# Designing a minibinder against 3-hydroxyacyl-ACP dehydratase

The target was a bacterial 3-hydroxyacyl-ACP dehydratase, an enzyme of fatty acid synthesis: MIAGITLPMAAEPLIPHRPPMRLVDTLVSVNDGCAVTESVFPRTTMMADGEGTIDEVAFIELIAQSYAAFKGYVDRMDGKPPGEGFLVGVRHLEIPGKAHSGDRLLTSIRTVAAFGGFAVVEGAVTRGDETLASGSLKVWLVDPNADGG

The starting binder was a 79-residue miniprotein: MVYRLRFTDPKGEKSATLEIKDNEIKIILTDENGNEEIVREEEVKEITNEVARKAFRELKEVAREELGEDYKPSAGSEV

A model of the two together, with the target as the first chain:
């Protein structure tokens, strides 16, 4: 059964994050274990300094939240309730570029491994042709059937 | 939802965590033995962009002071 969920779509219903902590705007595409999202940080974002330069931690958050959006999309297509995830490790991270508020950022992710409650996710954040960040993360996924408290 | 953003010293022995749950904001230091200390705590009417930015700036100030200039993002951030 396929609900009428078409991409691109807003990321908000797919993940538990809320403004101002939600950094991902749109889930653009999903193919197997891969996904692409889009974000444009407003000048008021929590992640920007007074000059509009985006803190490097935002790239990690973008990759993590993009995976959460991917998982939320897959869960929704399977009729499952949204779950929670935790960043449990940064395995490798390179940040050769900088972002500013107003930039159109694409975040691509690929699930490299998933077993038990863990996933290893490779991701990259780009602006146009320029790679601003790339790396891999470990995420722990909370079973939506477990007591979430 | 609980939002967490965590920084550590380069060796990963100590950490500073920004925790936002409901309308409560905390910055928590964790030492190398796992002992926690709340160094900032505030309850607000709404988590606005301005509130969150202030909290993030405070987290970075605490991280620099307590973990050193080479502090880095770490595991334990919630997504």
């Amino acid at each position: 059964m396929i609900a009428g969920i078409t991409l691109p779509m807003a990321a908000e219903p797919l993940i538990p994050h809320r403004p101002p902590m939600r950094l991902v705007d749109t889930l653009v595409s999903v193919n197997d274990g891969c996904a692409v999202t889009e974000s444009v940080f407003p000048r008021t974002t929590m992640m920007a300094d007074g000059e509009g330069t985006i803190d490097e931690v935002a790239f990690i958050e973008l990759i993590a939240q993009s995976y959460a959006a991917f998982k939320g999309y897959v869960d929704r297509m399977d009729g499952k309730p949204p779950g929670e995830g935790f960043l449990v490790g940064v395995r490798h991270l390179e940040i050769p570029g900088k972002a500013h508020s107003g930039d159109r950022l694409l975040t691509s992710i690929r699930t490299v491994a998933a077993f038990g409650g863990f996933a290893v996710v490779e991701g990259a954040v780009t602006r146009g042709d320029e790679t601003l960040a790339s790396g891999s993360l470990k995420v722990w996924l909370v079973d939506p059937n477990a007591d979430g408290g | 939802m609980v939002y967490r953003l965590r920084f550590t010293d380069p060796k990963g022995e100590k950490s500073a965590t920004l925790e936002i749950k409901d309308n409560e904001i905390k910055i928590i230091l964790t030492d190398e033995n796992g002992n926690e200390e709340i160094v900032r705590e505030e309850e607000v009417k709404e988590i606005t962009n301005e509130v969150a930015r202030k909290a993030f700036r405070e987290l970075k100030e605490v991280a620099r002071e307590e973990l050193g200039e080479d502090y880095k993002p770490s595991a334990g951030s919630e997504v």

The site on the target comprised two loop regions, around Pro16 to Met21 and Arg43 to Met47, a helix bearing Val57 and Glu61, and a strand running from Gly85. The binder met it with residues from its strands, its loops and its first helix.

All structures and binding outcomes here were computed, and none was measured in a laboratory. Each design was made from the best one so far, the incumbent, and compared with it.

## 1. I20Q and A52I

Once I20Q and A52I were made, the predicted interaction with the target was severely undermined. Binder Ile20 had rested on target Met21, and binder Ala52 on target Pro20 and Met46. The variant found no reliable pose. Glutamine may have suited the nonpolar patch poorly, or isoleucine may have crowded the helix contact.

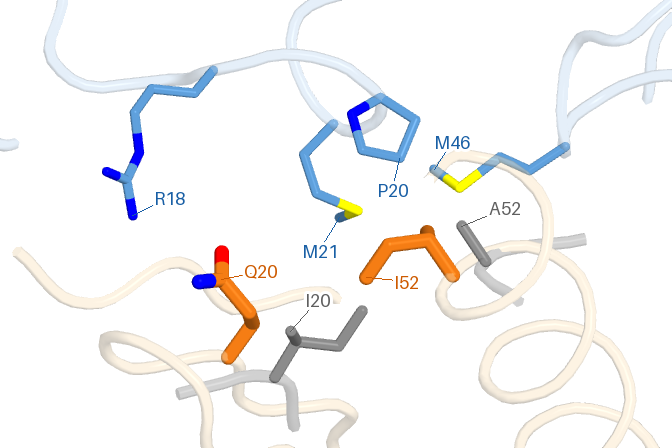
I20Q and A52I near target Pro20, Met21 and Met46, with old side chains gray, new ones orange and target residues blue. Each close-up shows one of several predicted models, with close polar atoms joined by dashes; the text counts only contacts that most of the models share.

## 2. A52I and S77F

Per the model, A52I with S77F probably impaired recognition of the target greatly. Binder Ser77 had only grazed target Phe86 and Leu87. Again the complex could not be placed with confidence. The shared mutation made crowding at binder position 52 a reasonable suspicion, although A52I was never tested alone.

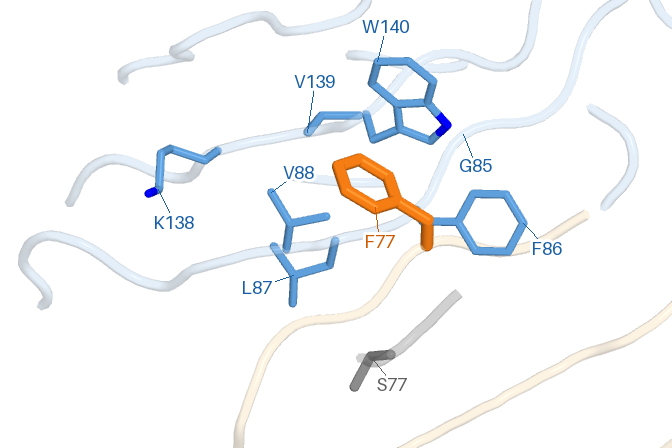
S77F near target Phe86, Leu87 and Val88, with the variant laid onto the earlier design's pose.

## 3. R53Q

Versus the incumbent, R53Q was predicted to bind about equally well. Binder Arg53 had hydrogen-bonded to the backbone of target Arg43, Thr44 and Thr45. Glutamine kept the bonds to Arg43 and Thr45 and still lay against target Met46, suggesting that a positive charge was dispensable here. The starting design remained the incumbent.

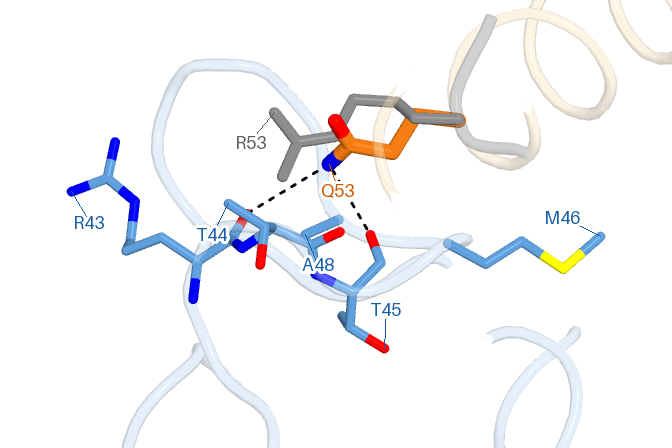
R53Q beside target Arg43, Thr44, Thr45 and Met46.

## 4. E78F

The E78F variant, modelled in complex with the target, was seemingly no different as a binder. Glu78, in the binder's tail, had scarcely reached the target, whereas phenylalanine packed against target Ala64, Gly85, Phe86 and Leu87. The contacts did not explain why this brought no benefit, and the mutation was not kept.

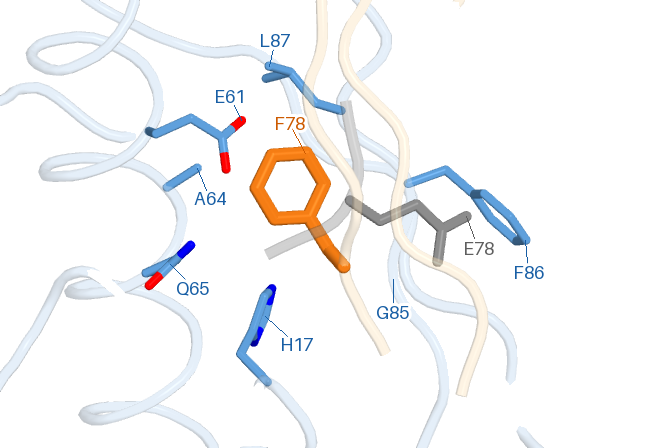
E78F near target Ala64, Phe86 and Leu87, with the old binder laid onto the new pose.

## 5. P73Y

With P73Y in place, the predicted interaction was strengthened. Pro73, in the binder's fifth strand, had packed on target Val57 and Ile60. Tyrosine kept both contacts and also reached target Glu61, forming a hydrogen bond. A ring tipped with a hydroxyl plausibly suited this mix of nonpolar and acidic residues. Binder Tyr3 also gained a hydrogen bond to the backbone of target Arg18. This design became the incumbent.

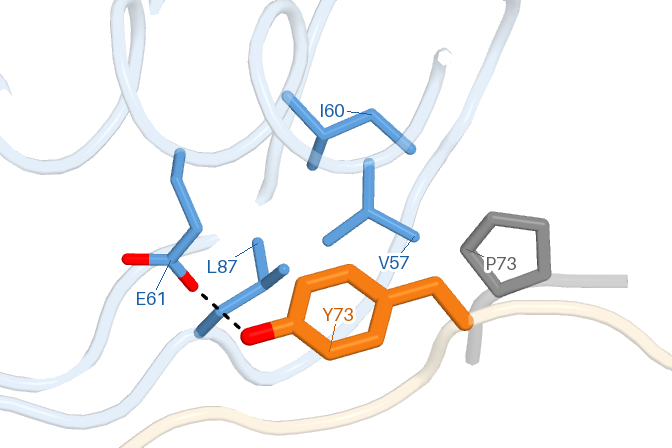
P73Y beside target Val57, Ile60, Glu61 and Leu87.

## 6. N49W

According to the model, N49W probably impaired recognition severely. Asn49, in the binder's first helix, had hydrogen-bonded to target Thr44. Tryptophan lay against target Pro19, Pro20 and Thr45 but made no such bond. The bulky ring was apparently a poor exchange for a polar link to this loop.

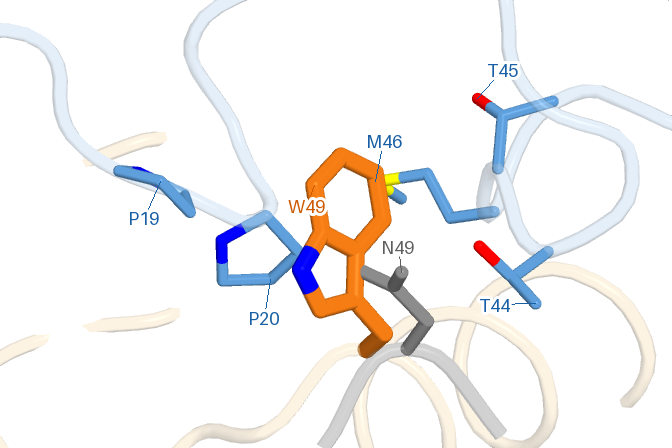
N49W among target Pro19, Pro20, Thr44 and Thr45.

## 7. R53K, S74D and A75Q

Against the incumbent, R53K with S74D and A75Q was expected to bind about as well. Binder Lys53 preserved arginine's hydrogen bond to the backbone of target Arg43 and its packing on Met46. Binder Asp74 lost serine's faint contact with target Val88 and Gly89, while binder Gln75 picked one up. Binder Tyr3 lost its bond to target Arg18, at no evident net cost. None of these mutations was retained.

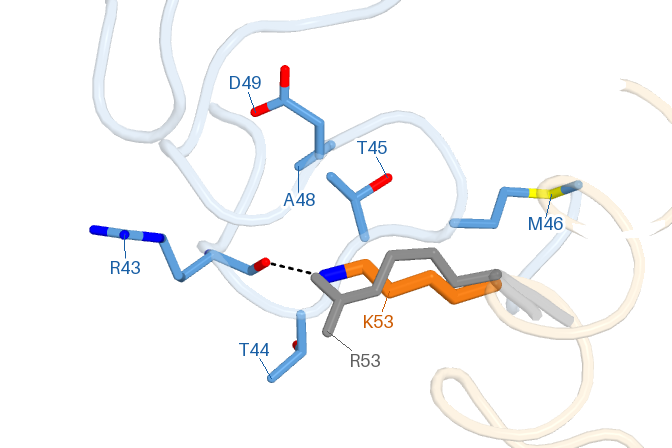
R53K beside target Arg43, Thr44 and Met46.

## 8. F7L, K60A and E78R

The variant carrying F7L, K60A and E78R was, as modelled, a much weaker binder, with no dependable pose. Binder Phe7 had packed on target Val57, binder Lys60 had formed a salt bridge with target Asp55, and binder Glu78 had been marginal. Removing the charge pair and shrinking the nonpolar contact were plausible causes, but the three effects could not be separated.

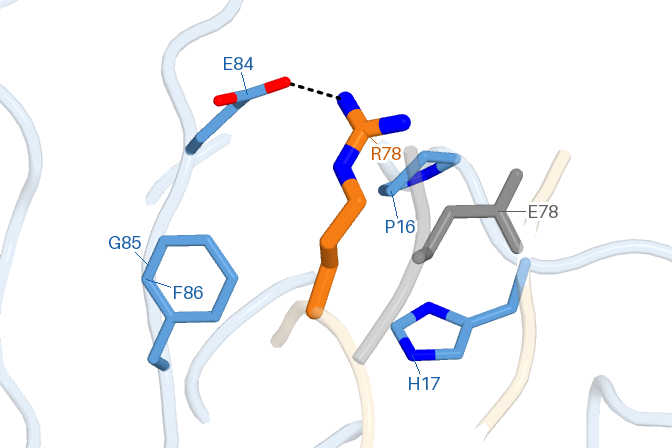
E78R near target Pro16, His17, Glu84 and Phe86.

## 9. N49L and E78W

Once N49L and E78W were made, the computed interaction was weakened. Binder Leu49 touched target Pro20, Thr44 and Thr45 but could not replace asparagine's hydrogen bond. Binder Trp78 settled on target Pro16 and His17, which glutamate had only brushed. The lost bond echoed N49W, though the tryptophan could also have contributed.

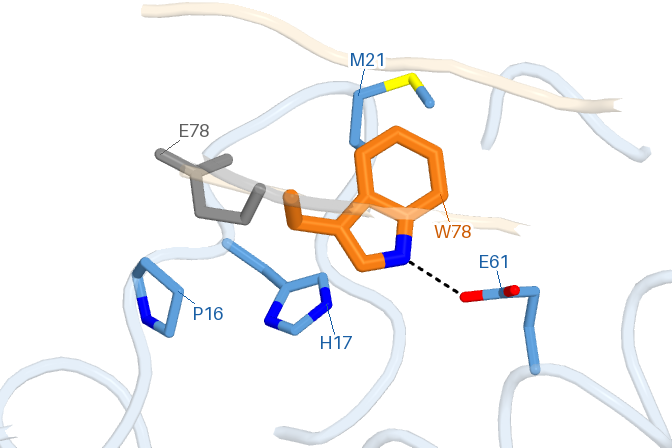
E78W near target Pro16, His17 and Met21.

## 10. Y3W, F7V and S77Q

Per the model, Y3W with F7V and S77Q probably impaired recognition. Binder Trp3 kept target Met21 but traded tyrosine's contacts with His17 and the Arg18 backbone for packing on Met46 and a hydrogen bond to Glu61. Binder Val7 lost phenylalanine's hold on target Val57, presumably being too short. Binder Gln77 leaned on target Phe86 more than serine had, but the gains seemingly fell short of the losses.

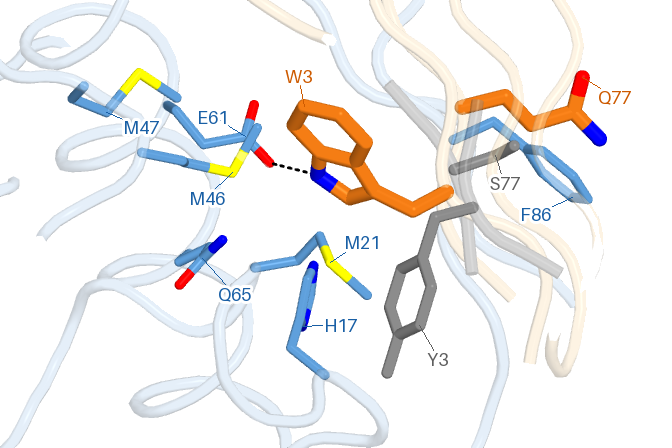
Y3W and S77Q near target His17, Met21, Met46, Glu61 and Phe86.

## 11. R53Y

Versus the incumbent, R53Y was predicted to bind worse. The tyrosine still packed on target Met46, but arginine's hydrogen bond to the backbone of target Arg43 was gone. Glutamine and lysine had both kept that bond, so binder position 53 appeared to need a flexible hydrogen-bond donor.

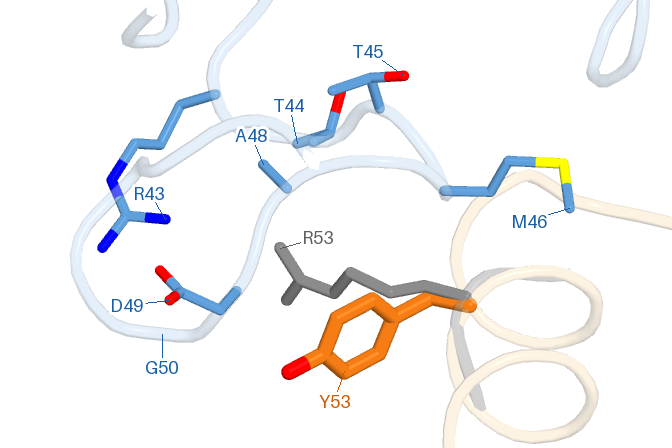
R53Y beside target Arg43, Thr44 and Met46.

## 12. V79I

The modelled V79I variant was seemingly neither stronger nor weaker as a binder. The binder's last residue shifted from target Glu84 to target Phe86. One small contact appeared simply to replace another, and the P73Y design remained the incumbent.

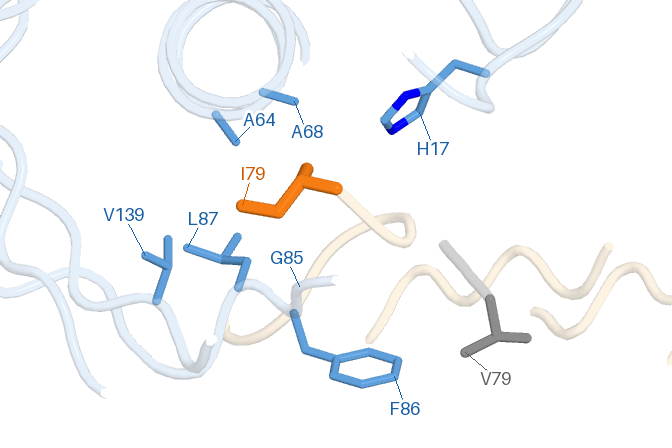
V79I near target Ala64, Phe86 and Val139, with the old binder laid onto the new pose.

## 13. E78Y

After E78Y, the predicted interaction was much as in the incumbent. Like glutamate, binder Tyr78 only skimmed the surface around target Pro16, His17 and Gly85. As with E78F, an aromatic ring here offered no evident advantage, and it was not kept.

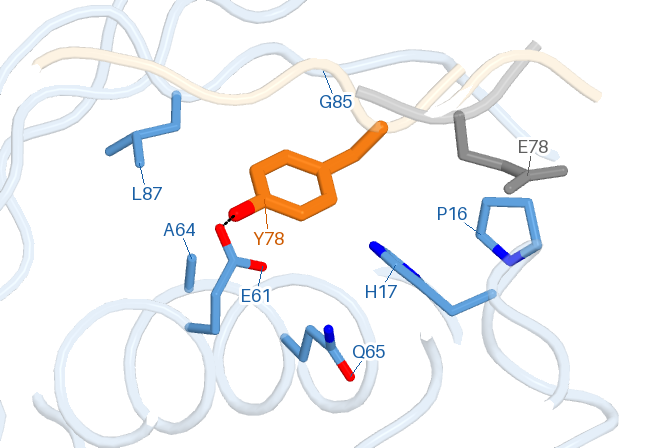
E78Y near target Pro16, His17 and Gly85.

## 14. G76F

In the model, G76F probably impaired recognition. Gly76, in the binder's fifth strand, had lightly touched target Glu61, Phe86 and Leu87, and phenylalanine retained only a glancing contact with Leu87. A large side chain may have kept the binder's strand from approaching the target's.

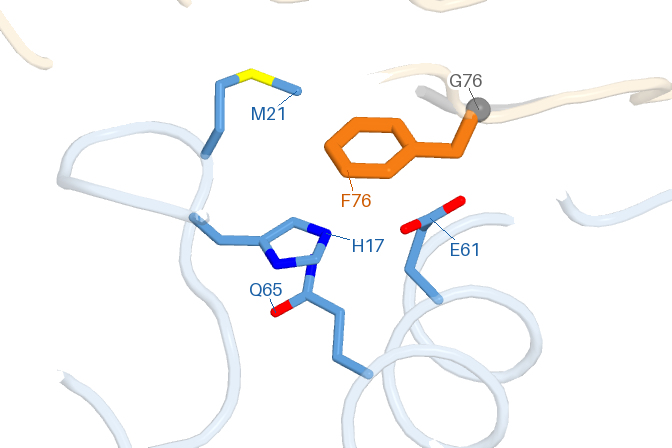
G76F near target His17, Met21, Glu61 and Gln65.

## 15. Y73R

Compared with the incumbent, Y73R was expected to bind worse. Arginine formed a salt bridge with target Glu56 but gave up tyrosine's packing on target Val57, Ile60 and Glu61, along with the hydrogen bond to Glu61. Binder Tyr3 also lost its bond to target Arg18. The charge pair apparently could not make up for a well-seated ring.

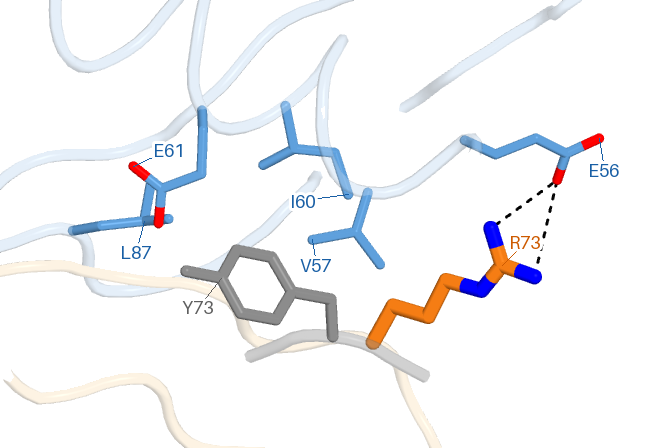
Y73R beside target Glu56, Val57, Ile60 and Glu61.

## 16. N49Q, G76S and V79I

The variant with N49Q, G76S and V79I, modelled with the target, was seemingly a stronger binder. Binder Gln49 exchanged asparagine's bond to target Thr44 for one to the Met46 backbone, and packed on Pro20. Where glycine had made only light contact, binder Ser76 hydrogen-bonded to target Glu61 and paired backbone to backbone with target Leu87. Binder Ile79 touched target Glu84, as valine had.

Since V79I alone had been neutral, the new polar contacts were the likelier cause, although neither of the other mutations was isolated. All three passed into the new incumbent.

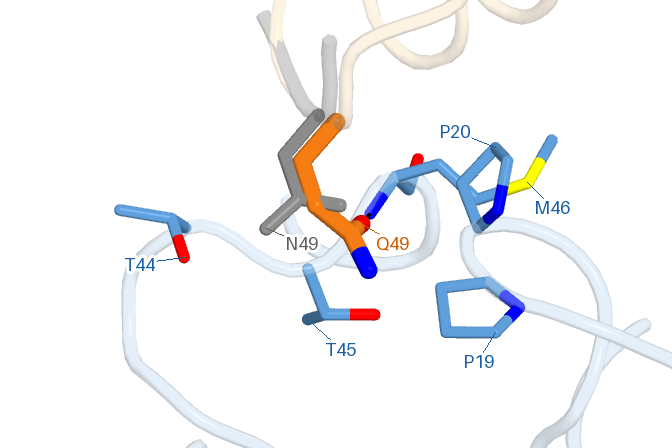
N49Q among target Pro20, Thr44, Thr45 and Met46.

## 17. N23T and E78P

Once N23T and E78P were made, the predicted interaction was strengthened. Binder position 23, in a loop, made no lasting target contact before or after. In the incumbent, binder Glu78 had come to rest on target Pro16 and His17 and hydrogen-bond to His17. Proline kept that packing and bonded to His17 through its backbone.

Next door, binder Ile79 gained packing on target Ala64 and a backbone hydrogen bond with target Gly85, while binder Lys60 added packing on target Asp55. Proline restricts backbone motion and may have steadied the tail, though a contribution from N23T could not be excluded. This design became the incumbent.

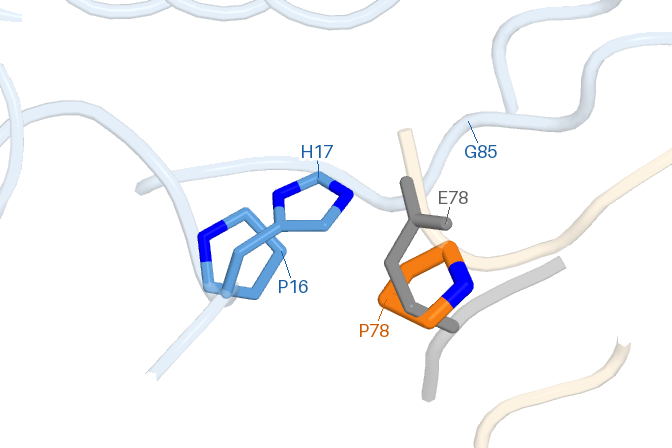
E78P beside target Pro16, His17 and Gly85.

## 18. Y3W, Q49L and I79V

Per the model, Y3W with Q49L and I79V probably impaired recognition greatly. Binder Trp3 kept only target Met21, losing His17 and the bond to Arg18. Binder Leu49 packed on target Thr44, Thr45 and Met46 but lost Pro20 and the hydrogen bond to the Met46 backbone. Binder Val79 no longer reached target Val139. Any of these losses could have mattered, and the incumbent stood.

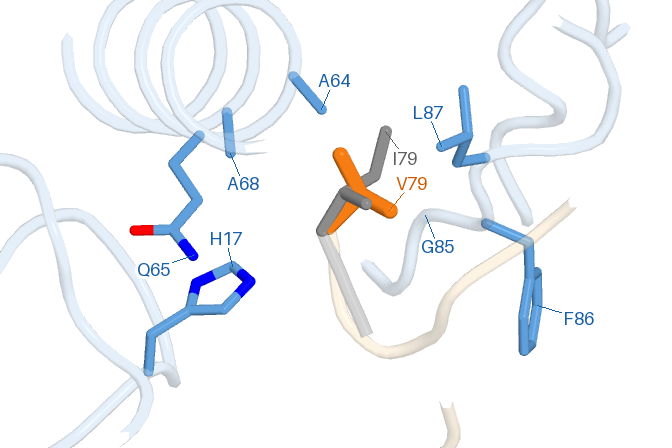
I79V near target Ala64, Gly85, Phe86 and Leu87.

## The final design and what the target favored

Design 17 was the best overall, with a confidently modelled interface and far better predicted binding than the start. It carried N23T, N49Q, P73Y, G76S, E78P and V79I: MVYRLRFTDPKGEKSATLEIKDTEIKIILTDENGNEEIVREEEVKEITQEVARKAFRELKEVAREELGEDYKYSASSPI

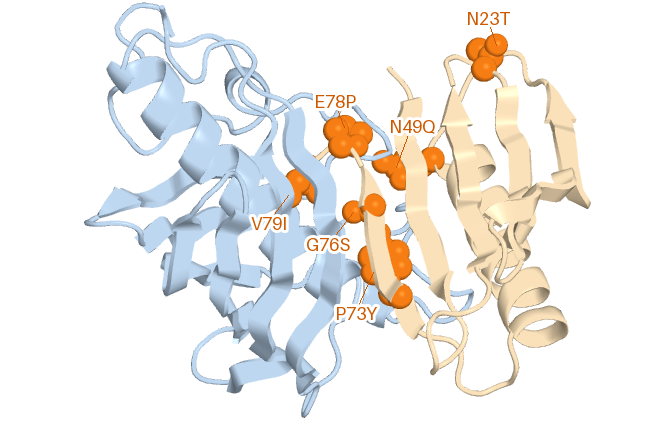
The whole final complex, with the target pale blue, the binder pale orange and side chains that differ from the start as orange spheres.

Along the binder's helix, the predictions favored flexible hydrogen-bond donors facing the target's Arg43 to Met46 loop: glutamine or asparagine at 49, and arginine, glutamine or lysine at 53. Binder Phe56, never varied, covered target Met46, Met47 and Val57. The better designs also kept binder Tyr3 against target His17 and Met21, Phe7 on target Val57, a small Ala52 against target Pro20, and Lys60 paired with target Asp55, although these four were changed only in combinations.

Toward the binder's C-terminus, the predictions favored tyrosine at 73, spanning target Val57, Ile60 and Glu61, with the clearest single-mutation support. Less directly, they favored a small, polar serine at 76 beside target Glu61 and Leu87, followed by Pro78 and Ile79 lying against target His17 and the Gly85 strand.

The predictions argued against leucine or tryptophan at binder position 49, tyrosine at 53, arginine at 73 and phenylalanine at 76, and less certainly against tryptophan at 3 and isoleucine at 52. Above all, they disfavored giving up a hydrogen bond to the target's loops in exchange for hydrophobic bulk.